# Mutating a nanobody against the Listeria protein lwe2240

The target is the UPF0342 protein lwe2240 of Listeria welshimeri serovar 6b: MAVNIYDLAHDLDKGIRETPEFLSLQDAYREVNENADAKAKFERFRDVQVTIQEKQMTGQEIDDETVNVAQEVAQEVQENELIVKLMEKEQAMSTIINDLNRIIMTPLQDLYNVSND

The starting binder is a nanobody of 119 residues: EVQLVESGGGVVQPGRSLRLSCAASGFSLRFNTMSWVRQAPGKGLEWIGDIWVGGLTLYNPSLKSLVTISRDDSTNTLYLQMNSLRAEDTAIYYCAKASQDFRLYYDLWGKGTLVTVSS

Co-folded model of the target and the binder:
């Protein structure tokens, strides 16, 4: 009779795991984590990004020294093919997740008549 | 108020170039990871590229030779330069701000700007 929305959500979980985008992400993640140099550089890049995120969330100033470090580690990442590949696969997956979220939100957007102009 | 506003779309002929703009207000582009994403008619979202804090740019490998992302911190504006436009580049183009989890979500989207590539 009525559709159980949680059964649909579990089907979606299963479907996501079977996408080429997810499978490619898994492979890229493994390749980085199996290479000590790539793993270390990726972790440093993420640590800097997390630091900036934390300062934004708490209203702290982000000084030029922090931005300069971010530039240095970004260059290291850009030169590492395994890390670039991982980040590209992450963005491919992120795009799918964002598309799905937009679809899920349409009933509420329709109800509140959020501008369709 | 926190928002993103894209502009620069329109009808262009194949083979031409186009630069899209994304004006940000209520937050600094300098300290946020930003993306360009597009949606062709009847298709899902397609990632074009990112610019990260620190200047790292990453691009969808299928588009890498055709696009360039830049930003101007003084005007708080993000740009997408597109070259050698093709009919398949017809889409609504969005700029988006990455969430605090830099890998998975966009937490702010513009309304998009339509680019139509037509002979």
């Amino acid at each position: 009779m009525a559709v159980n929305i949680y059964d649909l959500a579990h089907d979606l979980d299963k479907g996501i795991r079977e996408t080429p985008e997810f499978l490619s992400l898994q492979d890229a993640y493994r390749e980085v984590n199996e290479n000590a140099d790539a793993k270390a550089k990726f972790e440093r890049f993420r640590d800097v990004q997390v630091t900036i995120q934390e300062k934004q969330m708490t209203g702290q100033e982000i000084d030029d020294e922090t931005v300069n470090v971010a530039q240095e580690v970004a260059q290291e990442v850009q030169e590492n093919e395994l890390i670039v590949k991982l980040m590209e696969k992450e963005q491919a997956m992120s795009t799918i997740i964002n598309d799905l979220n937009r679809i899920i939100m349409t009933p509420l957007q329709d109800l509140y008549n959020v501008s369709n102009d | 108020e926190v928002q993103l506003v894209e502009s620069g779309g329109g009808v262009v002929q194949p083979g031409r170039s186009l630069r899209l703009s994304c004006a940000a207000s209520g937050f600094s582009l300098r300290f946020n990871t930003m993306s360009w994403v597009r949606q062709a008619p009847g298709k899902g979202l397609e990632w074009i590229g990112d610019i990260w804090v620190g200047g790292l740019t990453l691009y969808n490998p299928s588009l890498k030779s055709l696009v360039t992302i830049s930003r101007d911190d003084s005007t708080n504006t993000l740009y997408l330069q597109m070259n050698s436009l093709r009919a398949e580049d017809t889409a609504i183009y969005y700029c988006a701000k990455a969430s605090q989890d830099f890998r998975l979500y966009y937490d702010l989207w513009g309304k998009g700007t339509l680019v139509t590539v037509s002979s």

The site is almost entirely helical. Target residues Phe45, Ile52 and Met87 offer a hydrophobic surface to the binder's CDR2 loop, while CDR1 rests on target Gln56, Ile62 and Val67. CDR3 and the framework meet a polar stretch running from target Glu88 to Arg102. Residues are numbered sequentially along each chain, without an antibody numbering scheme.

All structures and binding outcomes here are computational predictions, and none has been measured in an assay. Each variant is built on the current lead, the best design so far.

## Asn32 to Tyr and Arg103 to His

The predicted interaction of the variant carrying Asn32 to Tyr and Arg103 to His keeps roughly the strength of the starting design. In CDR1, Tyr32 lies against target Gln53 and Gln56, where asparagine only grazes Gln56. In CDR3, His103 replaces a positive charge near target Arg46 with a hydrogen bond to it. Losses elsewhere, including binder Phe31's contact with target Val67, may offset these gains. Neither mutation is kept.

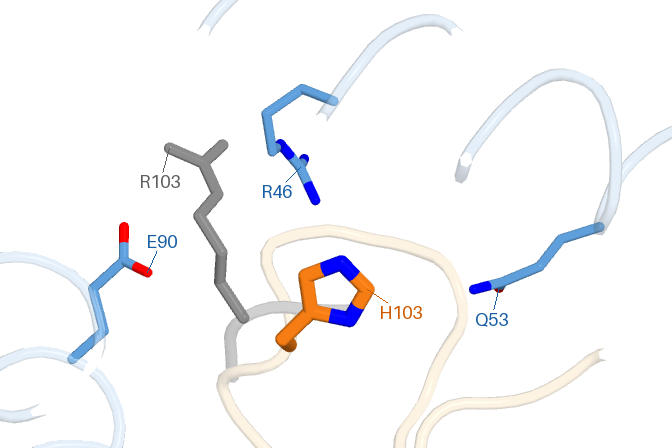
Arg103 to His beside target Arg46, Gln53 and Glu90, with the old side chain in gray, the new one in orange and target residues in blue. These views use one predicted model apiece and draw its polar contacts as dashes; only those that persist from model to model count as bonds in the text.

## Asp101 to Gly

Engineered into the current lead, the Asp101 to Gly mutation tightens predicted binding. The CDR3 aspartate hardly meets target Gln53, whereas glycine hydrogen-bonds to it through the backbone. Binder Tyr105 also gains a hydrogen bond to target Asn101, although binder Gln100 loses its packing. Glycine allows backbone angles that other residues resist, which may help the loop settle against the helix. This variant becomes the lead.

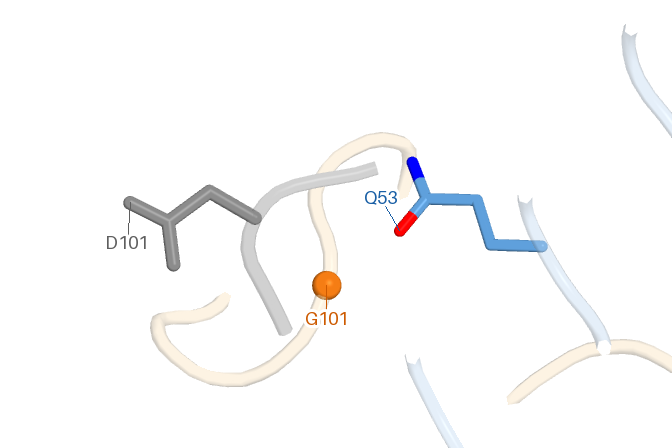
Asp101 to Gly beside target Gln53.

## Trp52 to Tyr, Thr57 to Lys, Gln100 to Leu and Arg103 to Tyr

It seems that Trp52 to Tyr, Thr57 to Lys, Gln100 to Leu and Arg103 to Tyr together favor predicted binding. In CDR2, Tyr52 covers target Phe45, Gln49 and Met87, as tryptophan does. Leu100 rests against target Gln53 and Met57, where glutamine makes little contact. Positions 57 and 103 have no stable partner before or after. The leucine's packing is the most visible change, but no single mutation can be credited. All four enter the lead.

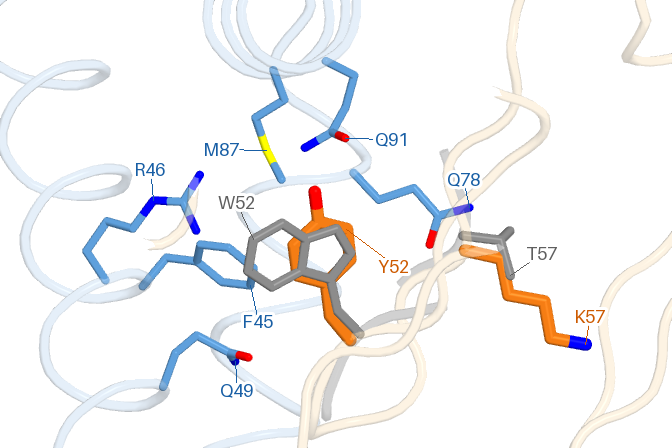
Trp52 to Tyr and Thr57 to Lys, with target residues including Phe45, Gln49 and Met87.

## Asn32 to Tyr, Tyr52 to His, Val53 to Ile and Tyr105 to Thr

Relative to the current lead, the variant with Asn32 to Tyr, Tyr52 to His, Val53 to Ile and Tyr105 to Thr is expected to bind about the same. The smaller His52 ring retains only target Met87. Ile53 still meets target Ile52 but lacks the backbone hydrogen bond to target Gln49. Tyr32 adds a hydrogen bond to target Gln56, perhaps compensating, and position 105 remains marginal. The lead is unchanged.

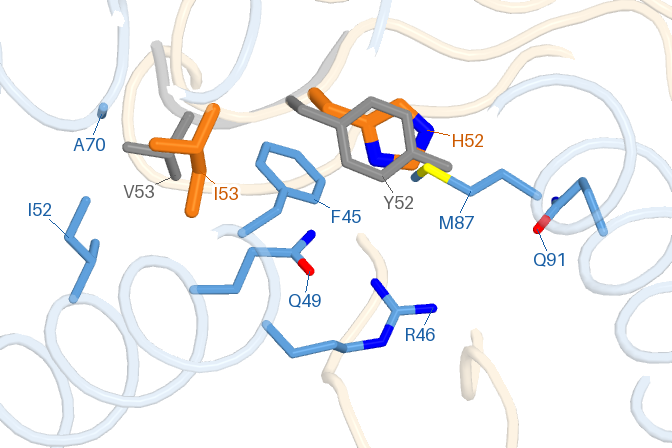
Val53 to Ile and Tyr52 to His, with target residues including Phe45, Gln49, Ile52 and Met87.

## Thr33 to Val and Ala98 to Ser

With Thr33 to Val and Ala98 to Ser, the modelled interaction gains strength over the current lead. Valine replaces the CDR1 threonine's hydroxyl with a methyl group, giving up a hydrogen bond to target Gln49. Ser98 in CDR3, like alanine, only brushes target Gln53. The contacts do not explain the improvement. Both mutations are carried forward.

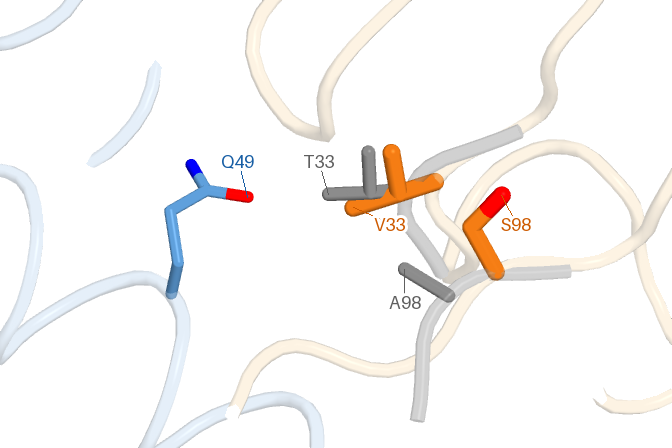
Thr33 to Val and Ala98 to Ser, with target Gln49.

## Tyr103 to Val and Tyr106 to His

Introduced together, Tyr103 to Val and Tyr106 to His loosen predicted binding. In the current lead, Tyr103 now lies on target Ser94 and Ile97 and hydrogen-bonds to target Asn101, and the short valine does neither. His106 hydrogen-bonds to target Asn98 but loses tyrosine's packing there. Reduced coverage of this helix is a plausible cause, though the two effects cannot be separated. Both tyrosines stay.

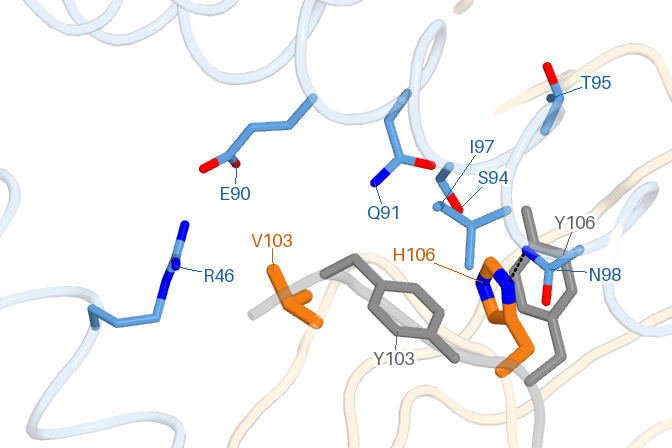
Tyr106 to His and Tyr103 to Val, with target residues including Ser94, Ile97 and Asn98.

## Arg30 to Met and Asn32 to Tyr

Placed in the current lead, Arg30 to Met and Asn32 to Tyr appear strongly unfavorable to predicted binding. Locally, little changes: Met30 loses a glancing contact with target Val67, and position 32 still only skims target Gln56. In CDR2, however, Tyr52 loses its packing against target Gln49, and Val53 against target Ile52, suggesting an indirect effect. Tyr32 occurs in two earlier neutral variants, which casts suspicion on Met30, but their backgrounds differ. The pair is discarded.

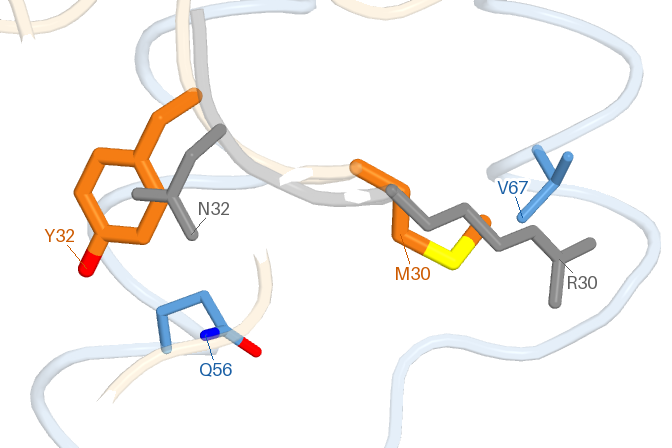
Asn32 to Tyr and Arg30 to Met, with target Gln56 and Val67.

## Phe31 to Trp, Tyr52 to Met, Leu100 to Tyr and Tyr105 to Thr

Relative to the current lead, the variant combining Phe31 to Trp, Tyr52 to Met, Leu100 to Tyr and Tyr105 to Thr is predicted to bind far worse. Trp31 adds target Ile52 to its partners, Tyr100 hydrogen-bonds to the target backbone at Gln53 and Glu54, and Thr105 stays peripheral. Against this, Met52 loses target Gln49, and binder Gly101 loses its backbone hydrogen bond to target Arg46. The larger rings may displace their neighbors, or flexible methionine may substitute poorly for a flat ring. None of the mutations is kept.

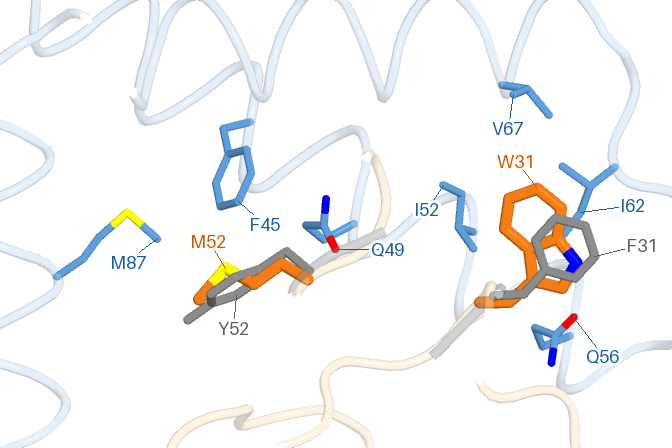
Phe31 to Trp and Tyr52 to Met, with target residues including Phe45, Ile52, Ile62 and Met87.

## Tyr52 to Leu, Gly54 to Ala, Leu56 to Arg and Leu58 to Asn

With Tyr52 to Leu, Gly54 to Ala, Leu56 to Arg and Leu58 to Asn, the computed interaction loses a great deal of strength against the current lead. Positions 52 and 56 both release target Phe45, while positions 56 and 58 release target Met87. Ala54 and Arg56 hydrogen-bond to target Gln78, Arg56 forms a salt bridge with target Glu81, and the binder shifts on the target. These polar contacts apparently cannot replace CDR2's cover over the hydrophobic patch. The lead stands.

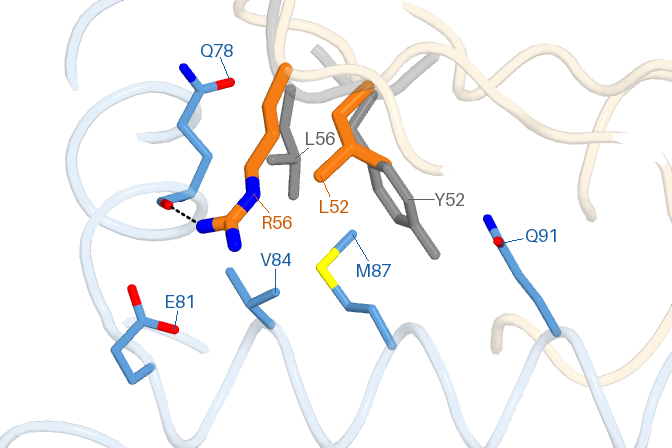
Leu56 to Arg and Tyr52 to Leu, with the old binder superimposed on the new pose and target residues including Gln78, Glu81 and Met87.

## Leu100 to Tyr

Engineered alone into the current lead, Leu100 to Tyr roughly preserves predicted binding. Both residues contact target Gln49 and make a backbone hydrogen bond to target Gln53. The ring also reaches target Phe45 and Arg46, while binder Tyr103 loses its bond to target Asn101. Tyr100 by itself therefore does not account for the large loss in the earlier combination containing it. Leucine is retained.

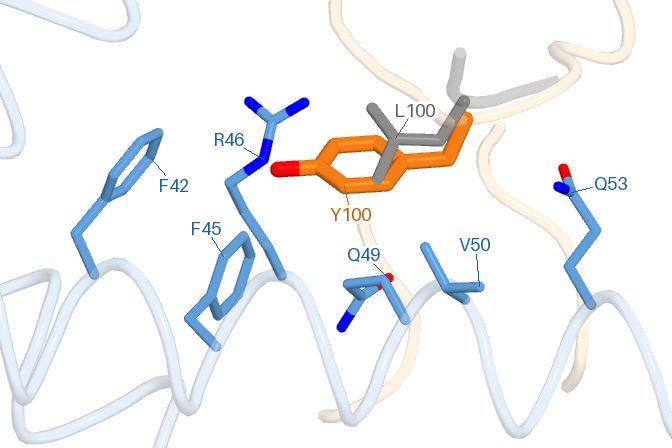
Leu100 to Tyr, with target residues including Phe45, Arg46, Gln49 and Gln53.

## Ser99 to Asn and Leu100 to Gln

It seems that Ser99 to Asn and Leu100 to Gln are of little consequence for predicted binding. Asn99 sits more closely against target Gln53. Gln100 exchanges packing against target Gln49 for Arg46 and keeps the backbone bond to target Gln53. That bond needs no particular side chain, which may contribute to the tolerance here. The lead is unchanged.

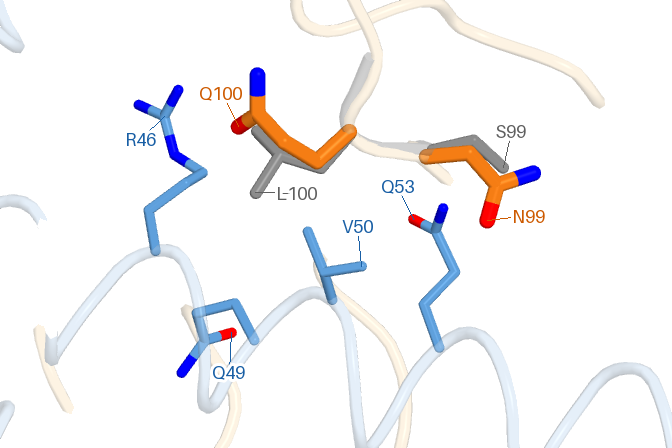
Leu100 to Gln and Ser99 to Asn, with target Arg46, Gln49, Val50 and Gln53.

## Leu56 to Ser and Tyr106 to Asn

Relative to the current lead, the variant with Leu56 to Ser and Tyr106 to Asn is expected to bind worse. Leu56 spans target Phe45, Gln78 and Met87, whereas serine rests only on target Ala74. Asn106 hydrogen-bonds to target Asn98 without the ring's packing. As with arginine at 56 and histidine at 106, lost nonpolar contact may be responsible, although neither position is tested alone. The variant is set aside.

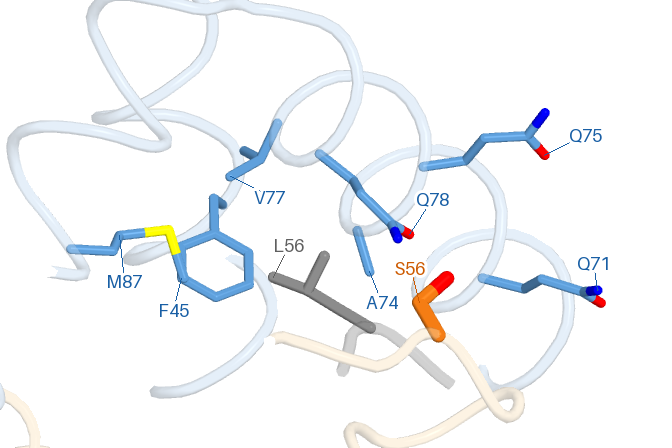
Leu56 to Ser, with target residues including Phe45, Ala74, Gln78 and Met87.

## Val53 to Gln and Tyr59 to Arg

With Val53 to Gln and Tyr59 to Arg, the modelled interaction loses strength against the current lead. The new glutamine still meets target Ile52 but lacks the backbone bond to target Gln49. Position 59 only grazes target Glu88 either way. Isoleucine at 53 loses the same bond in a neutral variant, so glutamine's polarity beside a hydrophobic partner, or the change at 59, may matter more. Neither mutation is kept.

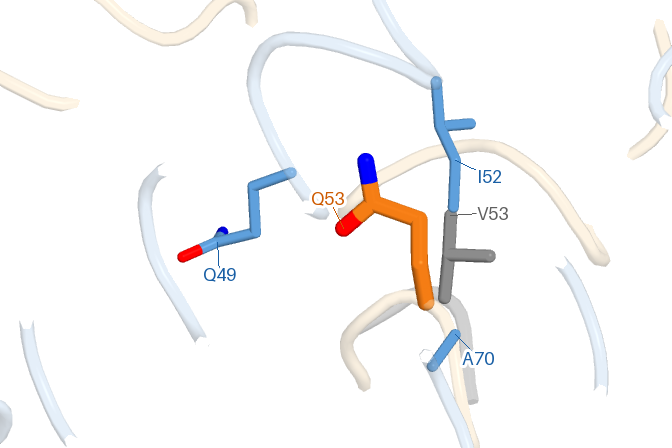
Val53 to Gln, with target Gln49, Ile52 and Ala70.

## Val33 to Ser

Introduced into the current lead, Val33 to Ser leaves predicted binding about the same. Both side chains make only slight contact with target Gln49, so a hydrophobic residue seems unnecessary here. Elsewhere, binder Arg30 gains a salt bridge to target Asp64, while binder Tyr103 loses its bond to target Asn101. Valine stays.

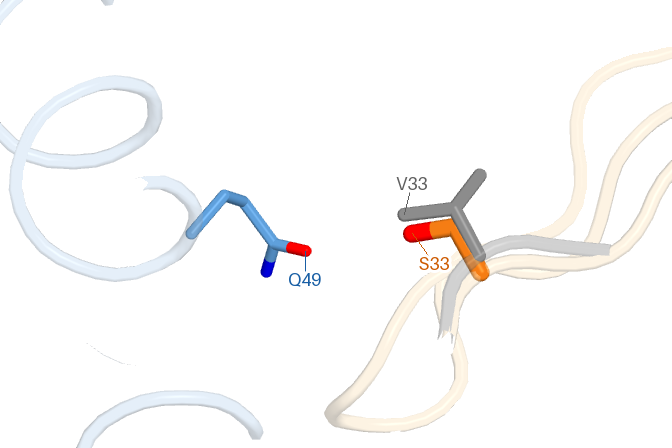
Val33 to Ser beside target Gln49.

## The final design and what the target favors

The best design carries Thr33 to Val, Trp52 to Tyr, Thr57 to Lys, Ala98 to Ser, Gln100 to Leu, Asp101 to Gly and Arg103 to Tyr. It is predicted to bind far better than the start, and its interface is modelled with confidence.

Final sequence: EVQLVESGGGVVQPGRSLRLSCAASGFSLRFNVMSWVRQAPGKGLEWIGDIYVGGLKLYNPSLKSLVTISRDDSTNTLYLQMNSLRAEDTAIYYCAKSSLGFYLYYDLWGKGTLVTVSS

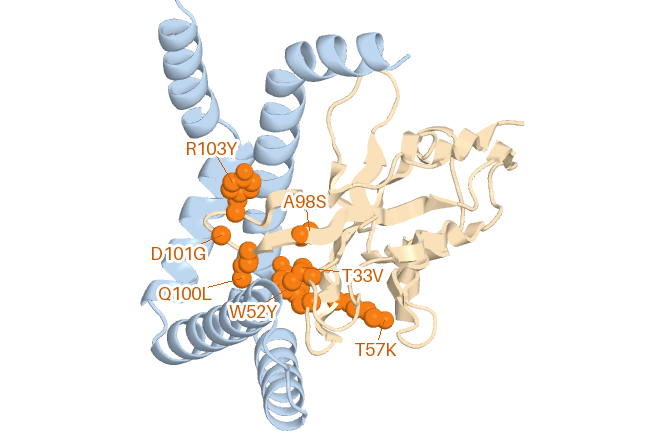
The final complex, with the target in pale blue, the binder in pale orange and side chains that differ from the start as orange spheres.

The predictions favor a hydrophobic CDR2 over target Phe45, Ile52 and Met87, with an aromatic ring at binder position 52, a branched aliphatic residue at 53, and leucines at 56 and 58. On one side, binder Phe31 covers target Ile62 and Val67. On the other, framework Leu45 and Trp47 lie along the polar helix, where binder Asp50 hydrogen-bonds to target Gln91.

In CDR3 they favor glycine at 101, the only improvement isolated to one mutation, and tyrosines at 103 and 106, whose rings lie against the helix. Backbone hydrogen bonds from binder positions 100, 101, 104 and 106 tie this loop to target Gln53, Arg46, Ser94 and Asn98. Binder position 100 accepts leucine, tyrosine or glutamine, and 33 accepts valine or serine.

The cautions come from combined mutations and are less certain. The predictions argue against making the hydrophobic CDR2 positions polar, removing the ring at 52, shrinking the tyrosines at 103 and 106, or pairing Met30 with Tyr32, even when such changes bring new hydrogen bonds or salt bridges.